Designing a nanobody against a putative sterol carrier protein

The target is a putative sterol carrier protein from Desulfallaceae, possibly a single domain of it. The site spans one face of a helix near the N-terminus and the strands beside it. Every structure and every effect on binding described here is predicted by computation, not measured.

The target sequence is: MSLQELMTGLQTKLDADPSKMAGITATYQFKMSGDGGGDYHVVITDGEARLNRGVADNPSITISMDAADFKDLVAGKIDAMSAFITRKLKIDGDISLAMRLHALLG

The starting nanobody is: QVQLQESGGGLVQPGGSLRLSCAASGRTFSLYAMGWFRQAPGKGREFVASIIWSGGSTDYTDSVKGRFTISRDNAKNTMYLQMNNLKPEDTATYYCARGWGGFLERDALTYDHWGQGTQVTVSS

Folding the sequences together gives this model.
């Protein structure tokens, strides 16, 4: 499963239930390193999400991780809190937005 | 490595109907938006219709709105274009394409995989 497939899957989950991000207007930047990595950002406007390639100008939050570890995180093979504590998952910006996204994925 | 194969083209009289199919290989069809484009001889490739990953929203170029219907069956990895009330100006090679993501786009550059095309000829 490629990073593009994972990011598109996130987009479809958000589109399937916009209420999960109701009241959120924010830009989530994803910066995935290593083989199969890349940059994507999701622009959310009051619960409506749009996936974009590349780096946003002024993201509300940046989530950085090795692409292979990110695949494992999304698959539930590694715990998000453990990844954050061990610095595998790096978060810069509004951490409450990361918690909202985690609840959606969990 | 997705592959797209169109079928269902042919020769039809004005006012007739055709149904195009686009079969997709691979396991991720249901994640992506899909589109139909067409190219008449001597013309550029033109957006015809698109459908989001779920099938819940569609978009059409003005000249086909009300006559063409895009649909998809994610269980069969197949997208369709029902073309009714065909006109000579609909004559073109029709291409199916997979979007880079799950949402509607009109710009051909946002589609990253293309079929080989199927000819539709509407002869008066």
């Amino acid at each position: 499963m490629s990073l593009q497939e994972l990011m598109t899957g996130l987009q479809t989950k958000l589109d399937a239930d916009p209420s999960k991000m109701a009241g959120i207007t924010a830009t989530y930047q994803f910066k995935m390193s290593g083989d199969g990595g890349g940059d994507y950002h999701v622009v959310i406007t009051d619960g409506e999400a749009r996936l974009n390639r590349g780096v946003a100008d002024n993201p509300s939050i940046t989530i950085s991780m090795d692409a292979a570890d990110f695949k494992d995180l999304v698959a539930g093979k590694i715990d998000a809190m453990s990844a954050f504590i061990t610095r595998k998952l790096k978060i810069d910006g509004d951490i409450s937005l990361a918690m909202r996204l985690h609840a959606l994925l969990g | 490595q997705v592959q797209l194969q169109e079928s269902g083209g042919g020769l039809v009289q004005p006012g007739g109907s055709l149904r195009l199919s686009c079969a997709a290989s691979g396991r991720t069809f249901s994640l992506y938006a899909m589109g139909w484009f067409r190219q008449a001889p001597g013309k550029g490739r033109e957006f015809v219709a698109s459908i989001i990953w779920s099938g819940g929203s569609t978009d059409y170029t003005d000249s086909v709105k009300g006559r063409f219907t895009i649909s998809r069956d994610n269980a069969k990895n197949t997208m369709y274009l029902q073309m009714n009330n065909l006109k000579p100006e609909d004559t073109a090679t029709y291409y199916c394409a997979r979007g880079w993501g799950g949402f509607l786009e009109r710009d051909a550059l946002t589609y990253d995989h293309w079929g080989q095309g199927t000819q539709v000829t509407v002869s008066s």

Numbering runs sequentially along each chain, without an antibody numbering scheme. At the start, the binder's CDR1 and CDR2 lie against the target helix, while CDR3 touches both the helix and the strands. Each variant is built on the running best and compared with it.

The first variant, G to S at position 101 in CDR3, gives a predicted gain. The glycine only grazes target T8, and the serine lightly touches T8, Q11 and L51. Such faint contacts do not clearly explain the gain, but S101 is carried forward.

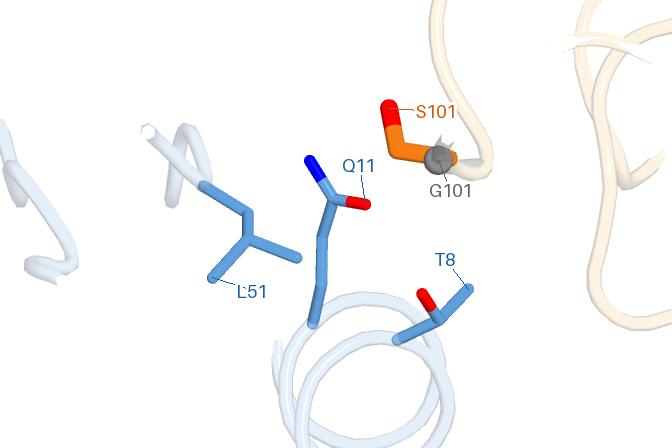
G to S at position 101 beside target T8, Q11 and L51, with the old side chain gray, the new one orange and target residues blue. Throughout, dashed lines are the polar contacts of just the one model drawn; the description keeps to bonds found in a majority of the models.

Next door, G to R at position 102 is predicted to be very harmful. The glycine backbone hydrogen bonds to target Q11, whereas the arginine variant cannot be placed reliably on the target. There may be little room for a side chain so near the helix.

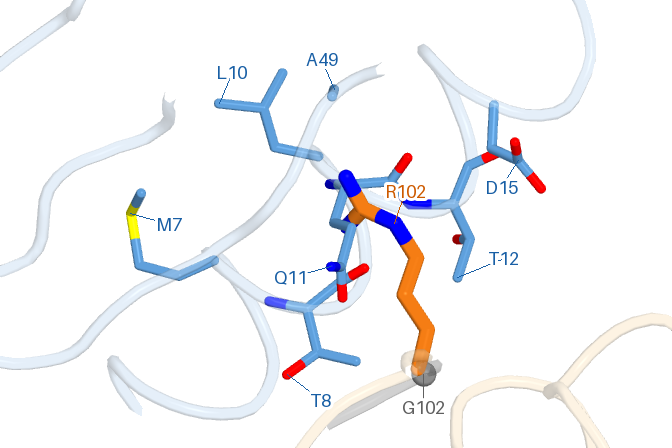
G to R at position 102, overlaid on the earlier pose, near target T8, Q11, T12 and D15.

F to Y at position 103, also in CDR3, brings a predicted loss. The phenylalanine rests against target Q11, D15 and R50. Tyrosine adds just a hydroxyl, yet the model finds no trustworthy binding arrangement, so there are no new contacts to show why.

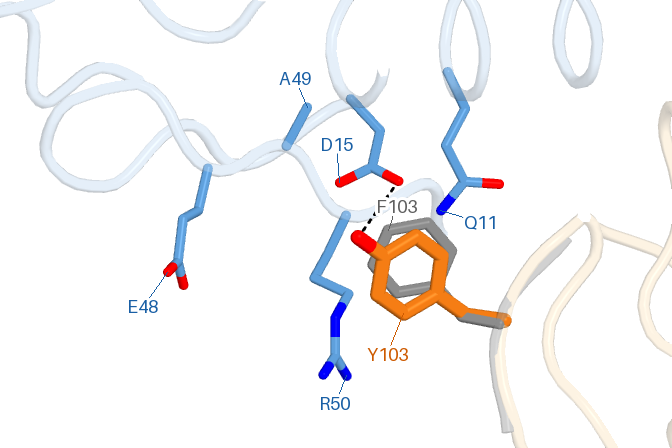
F to Y at position 103 with target Q11, D15, E48, A49 and R50.

In CDR1, Y to F at position 32 is predicted to be beneficial. The tyrosine lies against target T8, and the phenylalanine covers E5 as well. Binder T28 also gains a hydrogen bond to E5, and binder L31 reaches target G9. Dropping the hydroxyl may let the loop settle closer to the helix. F32 stays.

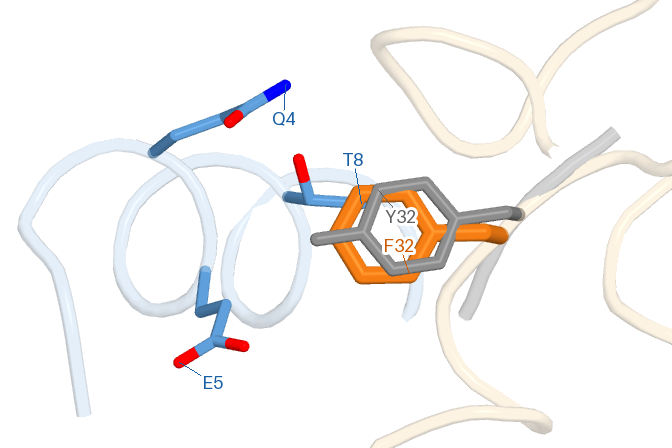
Y to F at position 32 with target Q4, E5 and T8.

The next variant combines I to K at position 52, F to N at position 103 and D to E at position 112, for a predicted gain. In CDR2, I52 hardly reaches target D15, but K52 forms salt bridges with both D15 and E48. N103 keeps the contact with target R50 and trades the ring's other packing for hydrogen bonds to Q11 and the L51 backbone. In CDR3, E112 retains the aspartate's hydrogen bond to target Q4 and, being longer, also pairs with R53.

Elsewhere, binder W100, S101 and L104 gain contacts with target Q4, L51 and R50 respectively, while binder T28 leaves E5. All three replacements are chemically plausible, and this variant alone cannot divide the credit. They enter the running best together.

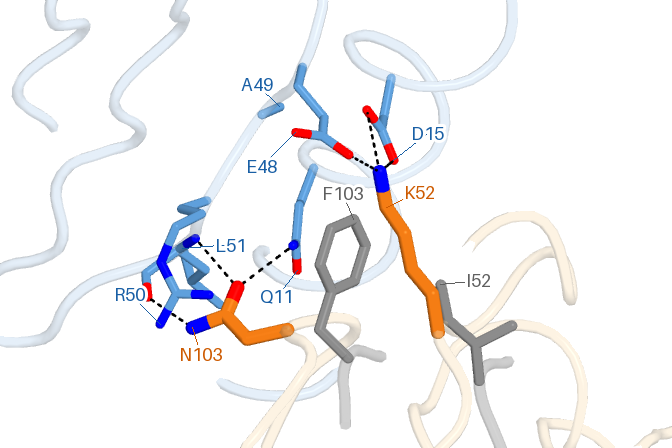
F to N at position 103 and I to K at position 52, with target Q11, D15, E48, R50 and L51.

G to P at position 102 produces a large predicted loss. Proline presses against target T8, Q11 and T12, but the backbone hydrogen bond to Q11 disappears, as does binder K52's salt bridge with E48. Proline has no backbone NH and restricts the loop's shape, and either could be responsible.

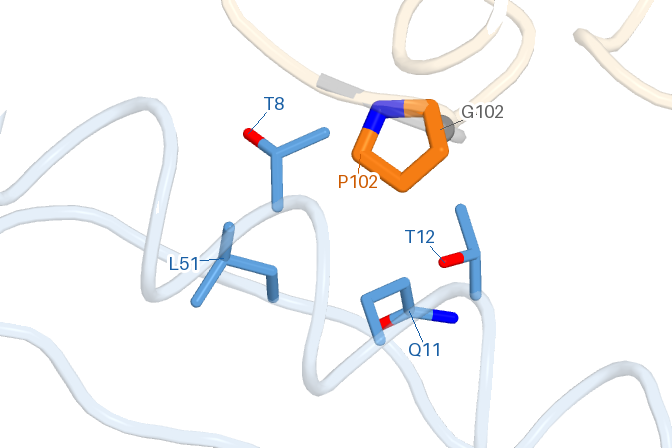
G to P at position 102 with target T8, Q11, T12 and L51.

Going back from N to F at position 103 is predicted to be deleterious. The ring again lies on target Q11, D15 and R50, without asparagine's two hydrogen bonds. Binder T28 recovers E5, but K52 loses target E48, and W100 and S101 lose some packing. This isolates one part of the triple replacement: with K52 and E112 present, the predictions prefer N103.

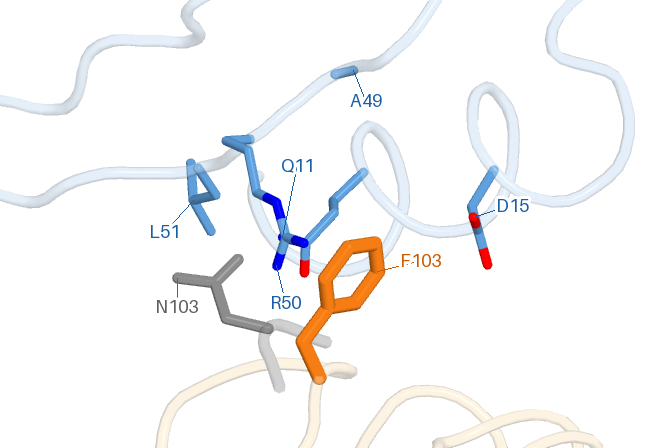
N to F at position 103 with target Q11, D15, A49, R50 and L51.

S to K at position 101 is predicted to be harmful. Like the serine, the lysine sits against target L51, and it adds a hydrogen bond to that residue's backbone. However, it brings a positive charge close to target R50, while binder K52 loses E48 and W53 loses D15. Repulsion and the disturbed CDR2 may outweigh the new contacts.

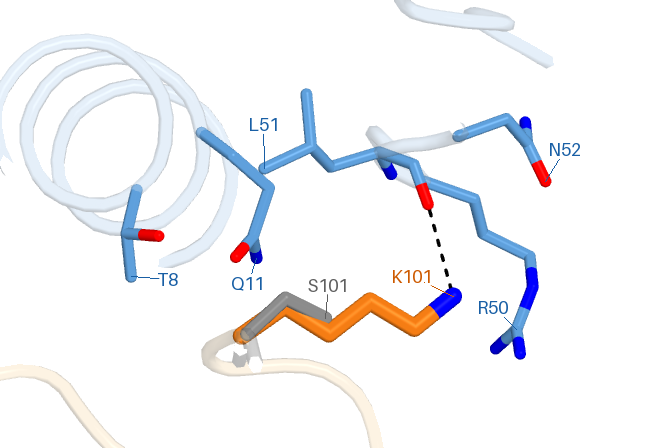
S to K at position 101 with target T8, Q11, R50, L51 and N52.

A large predicted loss follows from S to G at position 101. The contact with target L51 gives way to a faint touch on T8. Three other contacts also go: binder K52 with E48, W100's packing against Q4, and G102's hydrogen bond to Q11. The serine may be steadying a loop that becomes too flexible with consecutive glycines.

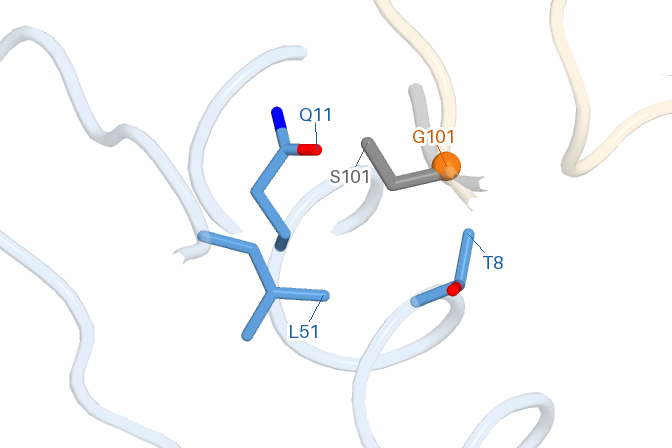
S to G at position 101 with target T8, Q11 and L51.

Together, F to E at position 32, E to D at position 105 and E to R at position 112 are predicted to be strongly deleterious. No dependable complex emerges. In the running best, F32 covers target E5 and T8, while E105 and E112 in CDR3 pair with target R50 and R53. The replacements would put an acid by E5, shorten the reach to R50 and set an arginine against R53. Any could hurt, and none can be singled out.

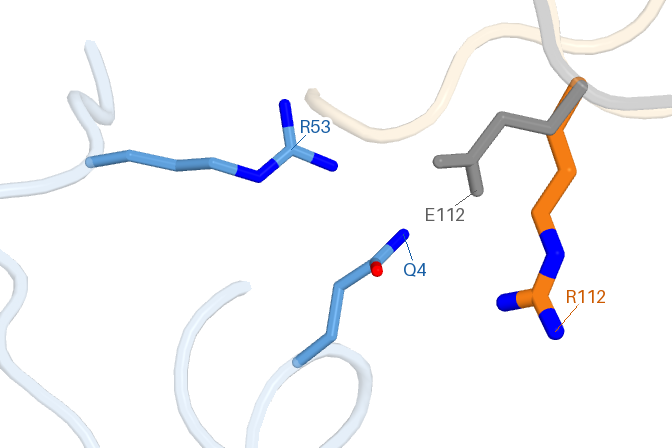
E to R at position 112, overlaid on the earlier pose, with target Q4 and R53.

W to K at position 100 in CDR3 also gives a large predicted loss. The tryptophan spreads across target Q4, Y40, L51, N52 and R53, with a backbone hydrogen bond to Q4. With lysine, the binding arrangement is uncertain. A thin, charged chain probably cannot stand in for that broad ring, particularly beside R53.

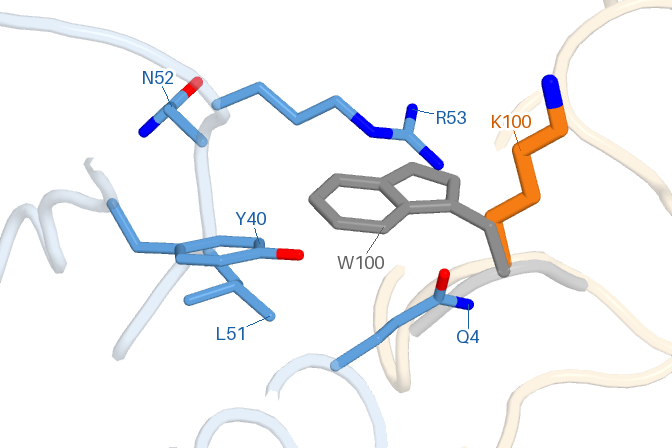
W to K at position 100, overlaid on the earlier pose, with target Q4, Y40, L51, N52 and R53.

Back in CDR1, L to F at position 31 is predicted to be helpful. Leucine touches target G9 and T12, while phenylalanine extends to T8 and adds a backbone hydrogen bond to T12. Since G9 has no side chain, it plausibly leaves a flat spot for the ring. Although binder W53 gives up target D15 and A16, F31 joins the running best.

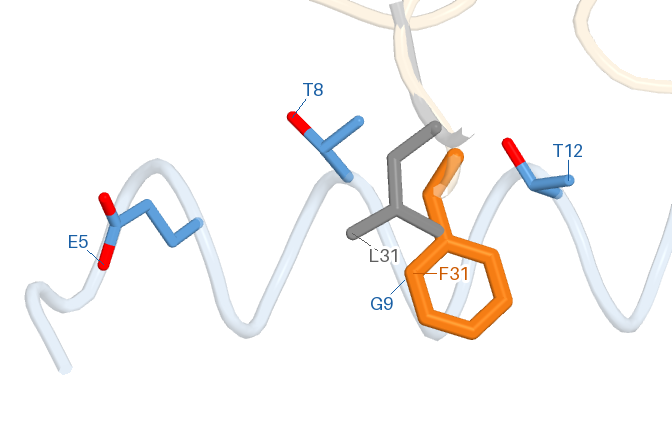
L to F at position 31 with target E5, T8, G9 and T12.

On this background, S to G at position 101 again yields a large predicted loss. Glycine leaves target L51 and only brushes T8 and Q11. Once more binder K52 loses E48 and W100 loses its packing against Q4, which supports the idea that serine helps position the surrounding residues.

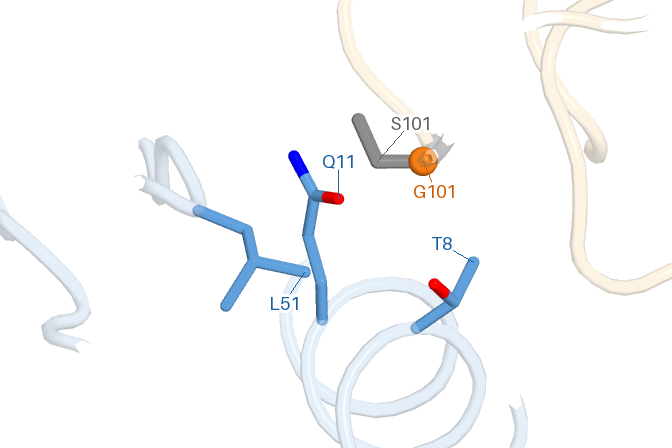
S to G at position 101 in the F31 background, with target T8, Q11 and L51.

N to L at position 103 is predicted to be very harmful. Asparagine hydrogen bonds to target Q11 and the L51 backbone, and the leucine variant has no reliable placement. Leucine is of similar size but its side chain cannot hydrogen bond, suggesting that the amide is what suits this spot.

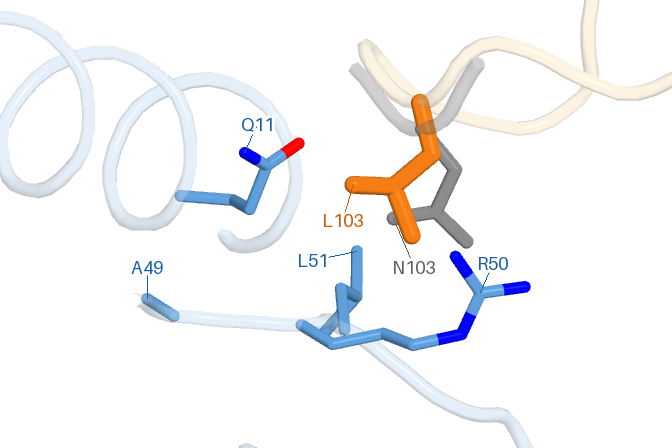
N to L at position 103 with target Q11, A49, R50 and L51.

With F to T at position 31 there is a predicted loss. Threonine touches only target T12, giving up T8, G9 and the backbone hydrogen bond. Binder W53 regains D15 and A16, apparently without compensating. Across the three residues tried here, the largest, which covers the most helix, fares best.

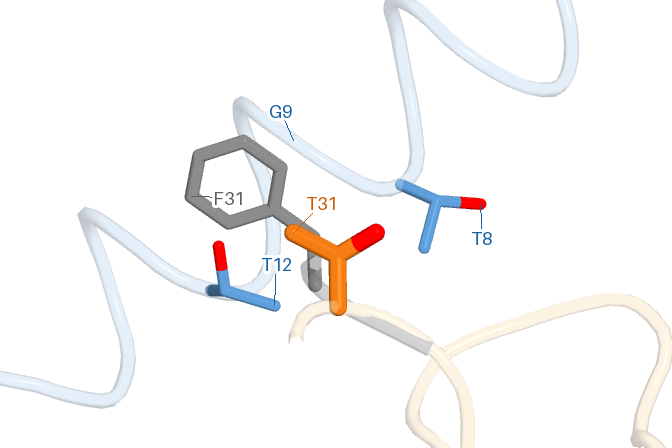
F to T at position 31 with target T8, G9 and T12.

G to Y at position 102 is predicted to be strongly deleterious. The tyrosine keeps the backbone hydrogen bond to target Q11, lies against Q11, T12 and D15, and hydrogen bonds to D15. Only binder F31's hydrogen bond to T12 is lost, so the contacts explain the result poorly. Since arginine and proline also fare badly, the loop may need glycine's small size or backbone freedom.

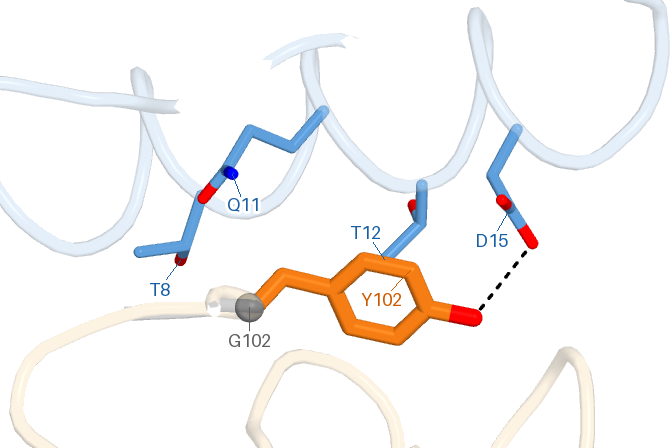
G to Y at position 102 with target T8, Q11, T12 and D15.

The best design overall carries F31, F32, K52, S101, N103 and E112. It shows a large predicted gain over the start, and its interface is modelled with confidence.

Its sequence is: QVQLQESGGGLVQPGGSLRLSCAASGRTFSFFAMGWFRQAPGKGREFVASIKWSGGSTDYTDSVKGRFTISRDNAKNTMYLQMNNLKPEDTATYYCARGWSGNLERDALTYEHWGQGTQVTVSS

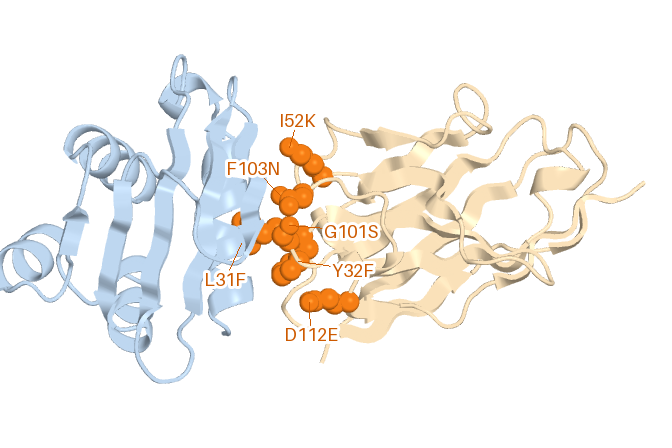
The final complex, with the target pale blue, the binder pale orange and side chains that differ from the start as orange spheres.

Against this target, the predictions favor phenylalanines at binder positions 31 and 32, covering the helix from E5 to T12, and a broad tryptophan at 100, bridging Q4 and the strands. After it they favor a small serine at 101 against target L51, glycine at 102 by Q11, and asparagine at 103 to hydrogen bond with both. Opposite charges complete the modelled interface: binder R27 with target E5, K52 with D15 and E48, E105 with R50, and E112 with R53, although none of these pairs is tested alone.

The predictions argue against replacing G102, putting glycine or lysine at 101, using hydrophobic or aromatic residues at 103, or shrinking the rings at 31 and 100. Positive charges near target R50 and R53 also look best avoided. Added contacts alone are a poor guide, since several variants gain some and are still predicted to bind less well.